Interface changes in a minibinder against a Chloroflexota helix-turn-helix protein

The starting design was a helical minibinder of 90 residues, with its first helix lying across the target, a helix-turn-helix domain-containing protein from Chloroflexota. All structures and binding outcomes here were computational predictions, and none was measured.

Target sequence: MARTRTHHEETTDREMEPPTELLTVSEVAQRLRVDDTTVRRWIKSGALEAILLPHRGKRQGYRVKKSTLDALIHGTTAVSV

Starting design: SKEIERLLEKYMVALEIILTILKVYDPASEEYLKSLDRLMEEADRTLEEIKRLARMSGSPVEEEAERRYRKIKRLYRKHRRRVIRALRQQ

Along that helix, binder Val13, Glu16, Ile17 and Thr20 gathered around target Trp42, and Glu16 also formed a salt bridge with target Arg41. Binder Ile21, Leu22 and Tyr25 covered a target patch made of Leu72, Ile73 and Thr76, while binder Val24 met target Leu32 and Arg33. Each mutant was made from, and compared with, the best design so far, called the incumbent. All changes were in the binder.

1. T20I with V24F ranked far lower than the starting design. Binder Ile20 kept the contact with target Trp42 and added Val34, but Phe24 only grazed target Leu32, where valine had rested against Leu32 and Arg33. The binder shifted, gaining contacts at the target's tail but separating its own Ile21 and Leu22 from target Ile73 and Thr76, respectively. The ring may have been too bulky for the valine's site.

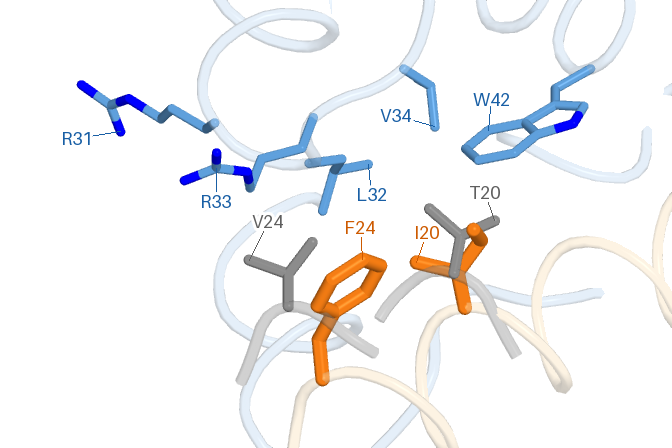
T20I and V24F near target Leu32, Arg33, Val34 and Trp42, with old side chains gray, new ones orange and target residues blue. In every panel, a dashed line is a polar contact in that particular model; the text counts only contacts that most of the models share.

2. E16K with R38W was predicted to destabilize the complex greatly. Binder Glu16 had paired with target Arg41 and hydrogen-bonded to Trp42, whereas binder Arg38, on helix 2, had hardly reached target Val81. The mutant could not be placed reliably. A positive lysine facing the target's arginine was a plausible cause, though the new tryptophan may have contributed.

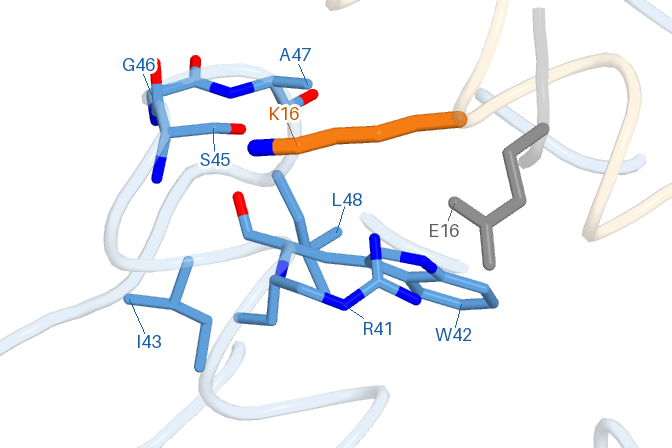
E16K laid onto the incumbent's pose, near target Arg41 and Trp42.

3. With K10N, A14W, I17W and R38V, predicted affinity fell sharply. Binder Ile17 had fitted among target Trp42, Ala47 and Leu72, with binder Ala14 just brushing that same alanine. No dependable arrangement emerged for the mutant. Two tryptophans one helical turn apart probably needed more room than this surface offered.

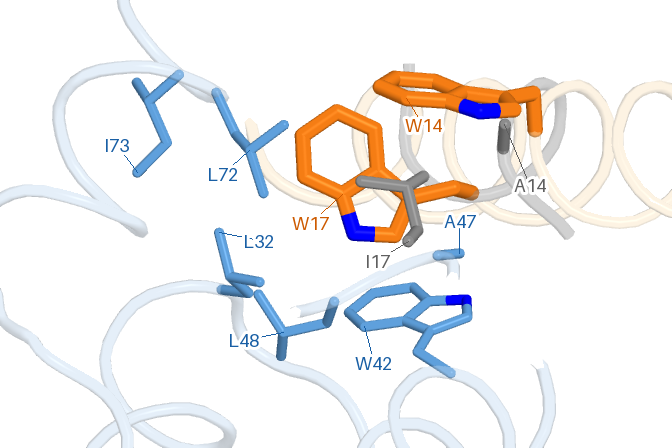
I17W and A14W with target Trp42, Ala47, Leu48 and Leu72.

4. V13T with I21H ranked far lower. Binder Val13 had lain against target Trp42, Ser45 and Ala47, and binder Ile21 against target Leu72, Ile73 and Thr76. The new contacts were uncertain, but both changes put polar groups in place of hydrocarbon, and burying such groups without hydrogen-bond partners could have been costly.

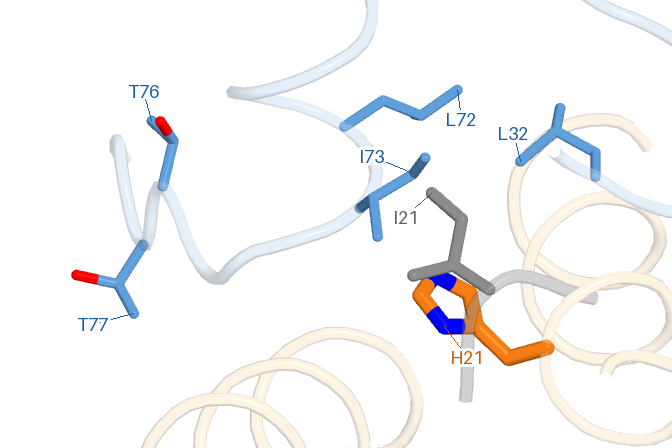
I21H with target Leu72, Ile73 and Thr76.

5. I17Y and R38I brought a large fall in predicted affinity. Binder Tyr17 still touched target Trp42 and Ala47 but exchanged Leu72 for Leu48 and Val79, and binder Ile38 met target Ala78. In the shifted pose, binder Lys10 and Val13 both left target Ala47. The tyrosine may have levered this end of helix 1 away, at a cost that new contacts elsewhere did not repay.

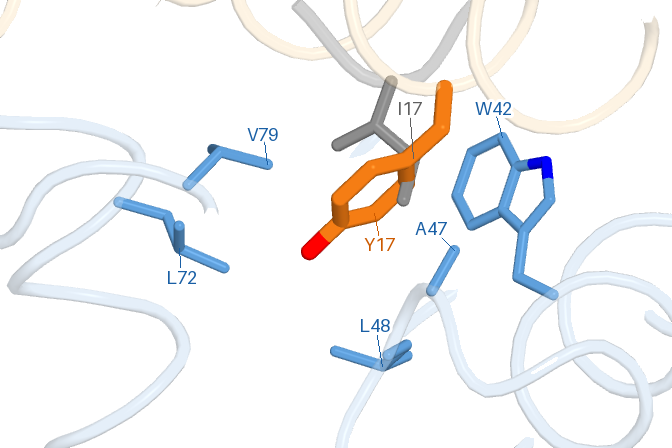
I17Y with target Trp42, Ala47, Leu48, Leu72 and Val79.

6. K10M, E16D, Y25E and R38A together were predicted to destabilize the complex severely. Binder Lys10 had rested on target Gly46 and Ala47, and binder Tyr25 on target Ile73. With no trustworthy model of the mutant complex, the cause stayed open. Aspartate kept the charge of binder Glu16 but perhaps lacked its reach, and glutamate seemed a poor cover for a nonpolar isoleucine.

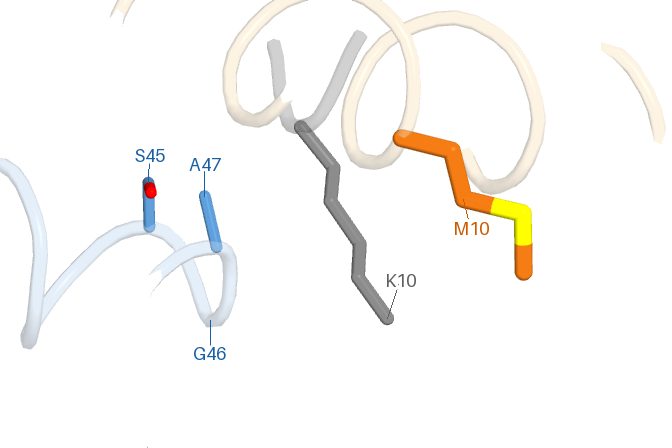
K10M laid onto the incumbent's pose, near target Ser45, Gly46 and Ala47.

7. The mutant carrying K10Y and I17F ranked far lower. How it would sit on the target was unresolved. Phenylalanine preserved the hydrophobic character of binder Ile17, so shape may have mattered more between target Trp42, Ala47 and Leu72. That agreed with the tryptophan and tyrosine results, although none of these rings was tested alone.

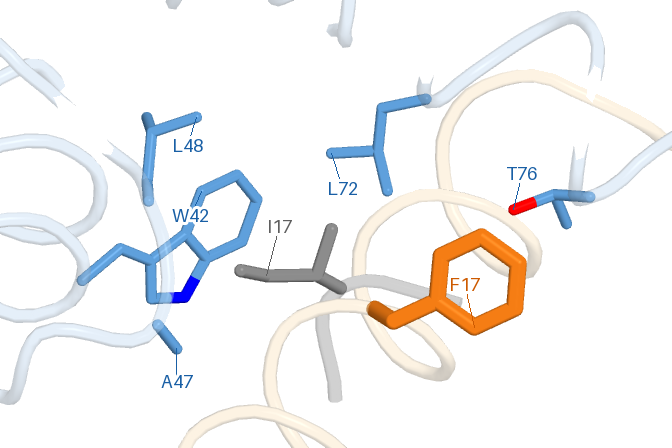
I17F laid onto the incumbent's pose, near target Trp42, Ala47 and Leu72.

8. Predicted affinity fell steeply with K10R, E16I, R38E and K71E. The mutant had no well-defined binding position. Binder Lys71, on helix 3, had made no lasting target contact, and Arg38 only a marginal one. A likelier cause lay at binder position 16, where isoleucine could neither pair with target Arg41 nor accept a hydrogen bond from Trp42.

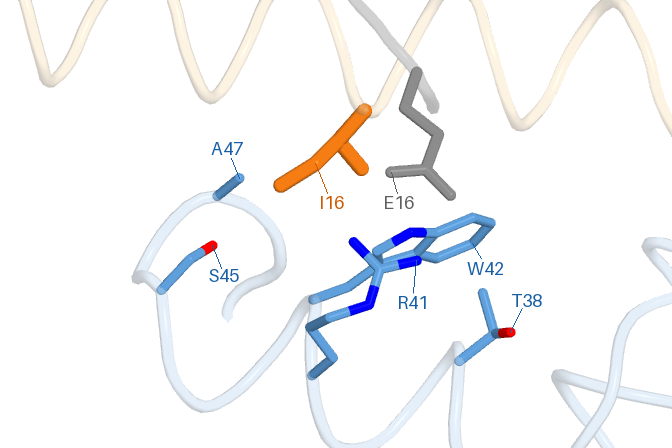
E16I laid onto the incumbent's pose, near target Thr38, Arg41 and Trp42.

9. I21F with V24L was predicted to destabilize the complex strongly. Binder Ile21 and Val24 had fitted against the target patches around Ile73 and Leu32, respectively. Both replacements were nonpolar but larger, which suggested crowding, though the modelled placement was too uncertain to show it.

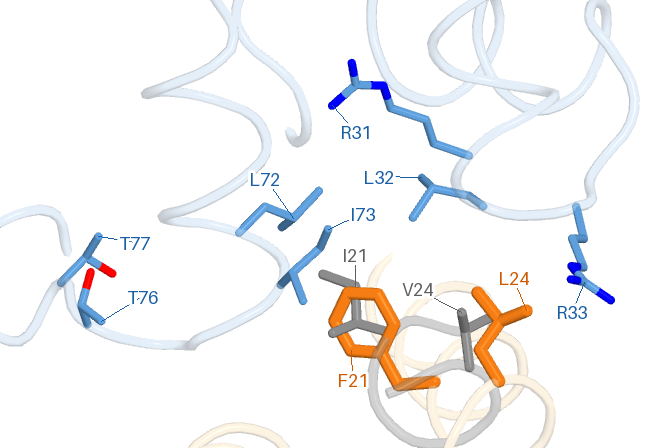
I21F and V24L with target Leu32, Arg33, Leu72, Ile73 and Thr76.

10. L8M, V13I, S35R and M56L left predicted affinity about level, so the starting design remained the incumbent. Binder Ile13 kept only target Trp42 among the valine's partners, and binder positions 8 and 56 stayed off the interface. As the pose moved, binder Arg35 hydrogen-bonded to the backbone of target His74 and binder Lys23 engaged target Arg33, while contacts with target Gly46 and Ala47 were lost. Gains and losses may have cancelled.

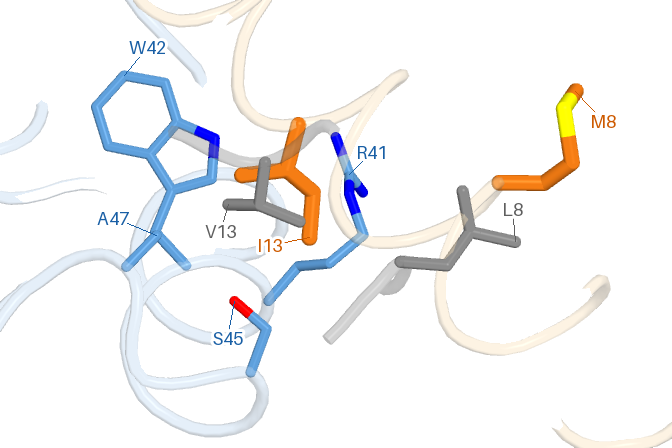
V13I and L8M with target Arg41, Trp42, Ser45 and Ala47.

11. With V13G, K23R, E31G and Y32T, predicted affinity rose sharply, and this mutant became the incumbent. Binder Gly13 only skimmed target Trp42 and Ala47, and binder Arg23 had no steady partner, but a shift brought helix 2 onto the target. Binder Gly31 and Thr32, at previously unengaged positions, hydrogen-bonded to the target backbone at Gly75 and Ile73, respectively. Binder Ser35 did likewise at target Ala71 and Leu72, and binder Leu39 met Leu72, although binder Ile21 lost target Ile73 and Thr76. Smaller side chains may have allowed a closer approach, but no single change could be credited.

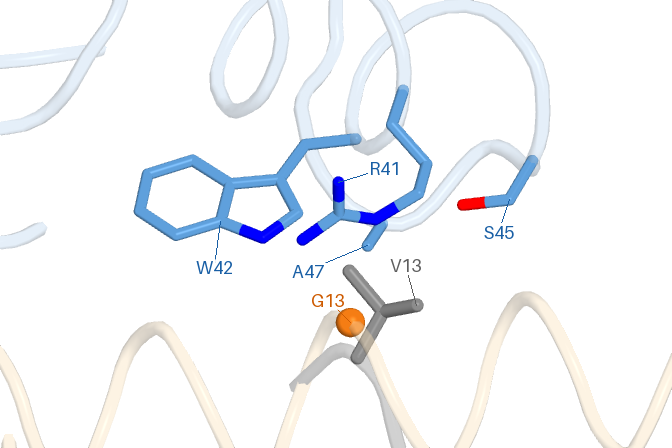
V13G with target Arg41, Trp42, Ser45 and Ala47.

12. G13I, R23Q, G31E and S35Q ranked lower than the new incumbent and were not kept. Binder Ile13 made fuller contact with target Trp42 and Ala47, and helix 1 regained contacts with target Ile73 and Thr76. However, binder positions 31, 32 and 35 lost their hydrogen bonds to the target backbone, and binder Ile17 and Leu39 left target Leu72. Restoring bulk seemed to undo the close fit of helix 2.

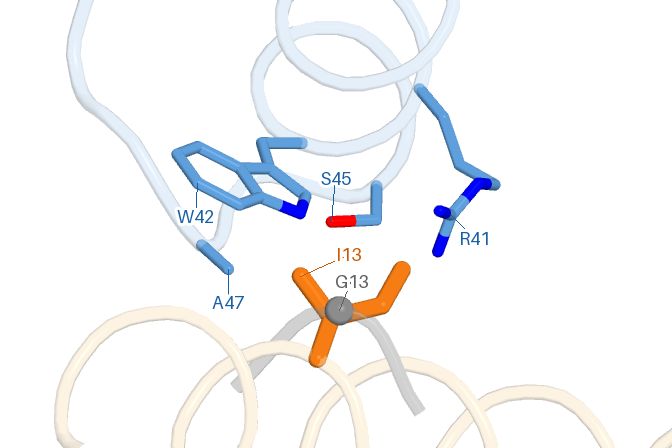
G13I with target Arg41, Trp42, Ser45 and Ala47.

13. P27L with S35G was predicted to stabilize the complex, and both changes were carried forward. In the binder loop after helix 1, Leu27 settled against target Thr77, where proline had made no steady contact. Binder Gly35 gave up the serine's hydrogen bonds and merely brushed target Ser80. The pose moved again, costing binder Thr32 and Leu39 their holds on target Ile73 and Leu72. Meanwhile binder Ile21 recovered target Ile73 and Thr76, and binder Ile17 traded target Leu72 for Leu48. Better nonpolar packing may have outweighed the lost hydrogen bonds.

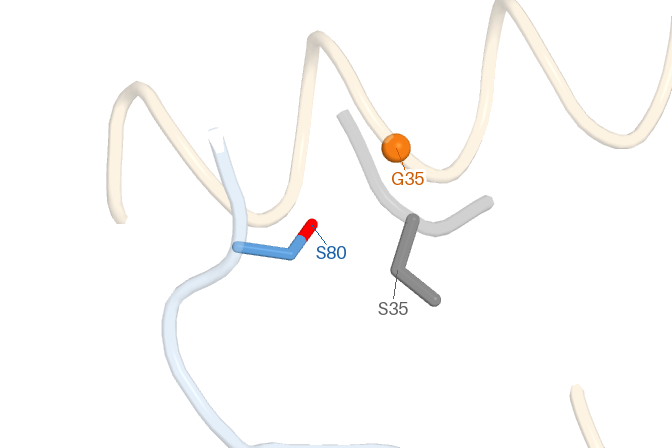
S35G near target Ser80, with the parent binder laid onto the mutant's pose.

14. I18F, R23Q, R67K and R68L ranked far lower than that incumbent. Binder Phe18 touched target Thr76 as isoleucine had, and binder position 67 remained uninvolved. Binder Gln23 lacked the hydrogen bond that Arg23 by now made to the backbone of target Leu32. Replacing binder Arg68 removed a like charge near target Arg41, but also the packing against it. These losses may have mattered, though they did not clearly explain so large a drop.

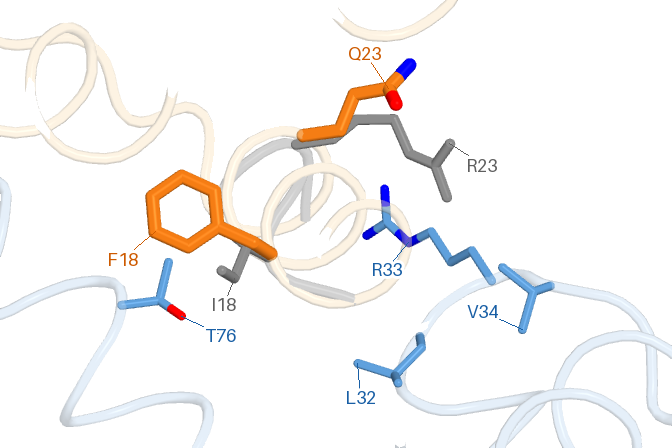
R23Q and I18F with target Leu32, Arg33, Val34 and Thr76.

15. For I21F, G31L, T32S and K34D, predicted affinity fell a long way. Binder Phe21 kept target Leu72 and Ile73 and reached Leu32 and Leu69, but lost Thr76. The changed helix 2 positions had at most faint contacts before and after. Binder Leu22 and Leu27 came off target Thr76 and Thr77, suggesting that the ring's new contacts came at the expense of neighbouring ones.

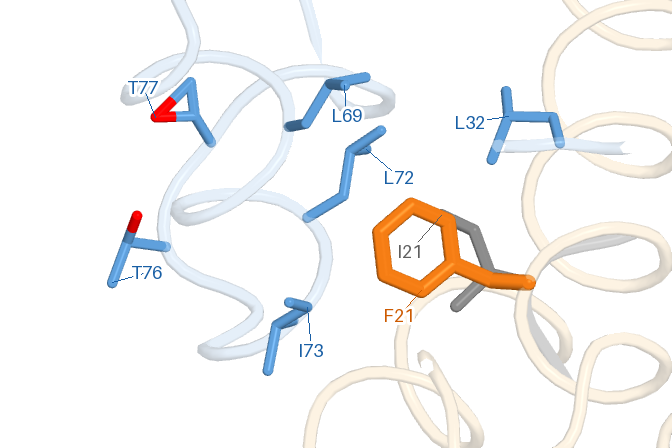
I21F with target Leu32, Leu69, Leu72, Ile73 and Thr76.

16. K10V, T20W, T32K and R38M were predicted to destabilize the complex greatly. Binder Val10 retained target Gly46, while binder Trp20 stayed on target Trp42 and swapped Leu32 for Val34. Binder Lys32 and Met38 found target His74 and Gly75, but the shift pulled binder Ile21 and Leu22 off target Thr76, and binder Leu27 off target Thr77. As in the T20I mutant, a larger residue at position 20 may have helped displace helix 1.

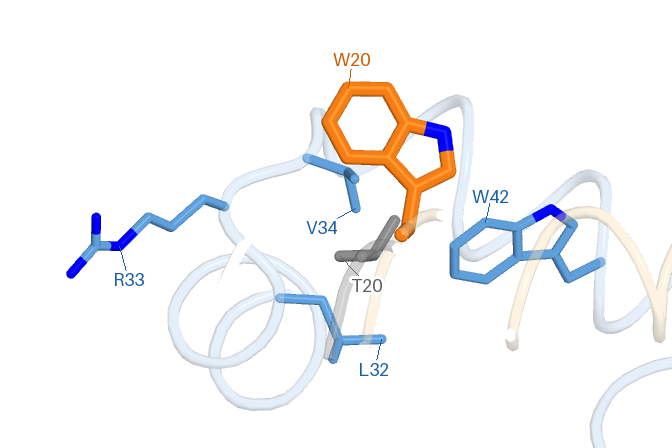
T20W with target Leu32, Arg33, Val34 and Trp42.

The best design overall was mutant 13, which carried V13G, K23R, P27L, E31G, Y32T and S35G. It ranked far higher than the starting design, and its interface was predicted with confidence.

Final design: SKEIERLLEKYMGALEIILTILRVYDLASEGTLKGLDRLMEEADRTLEEIKRLARMSGSPVEEEAERRYRKIKRLYRKHRRRVIRALRQQ

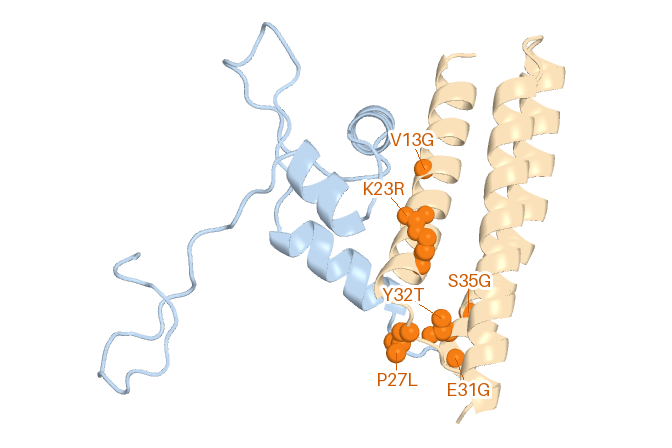
The final complex, with the target pale blue, the binder pale orange and side chains that differ from the start as orange spheres.

The predictions favored an interface carried by binder helix 1. Around target Trp42, that meant glutamate at binder position 16 for its hydrogen bond, isoleucine at 17 and a compact threonine at 20. Binder Ile18, Ile21, Leu22, Tyr25 and the loop's Leu27 supplied largely nonpolar cover for target Leu72, Ile73, Thr76 and Thr77. At target Leu32, binder Val24 provided packing and Arg23 a hydrogen bond to the backbone. Small residues were favored at binder positions 13, 31, 32 and 35, probably because they let the binder settle differently, although they arrived only in combinations.

The predictions disfavored mutants that replaced binder Glu16, made position 21 polar, or put aromatic rings at 17, 20, 21 or 24. None of those changes was isolated, but the pattern suggested that this target suited close-fitting, mostly aliphatic side chains, and that extra bulk could displace more useful contacts than it added.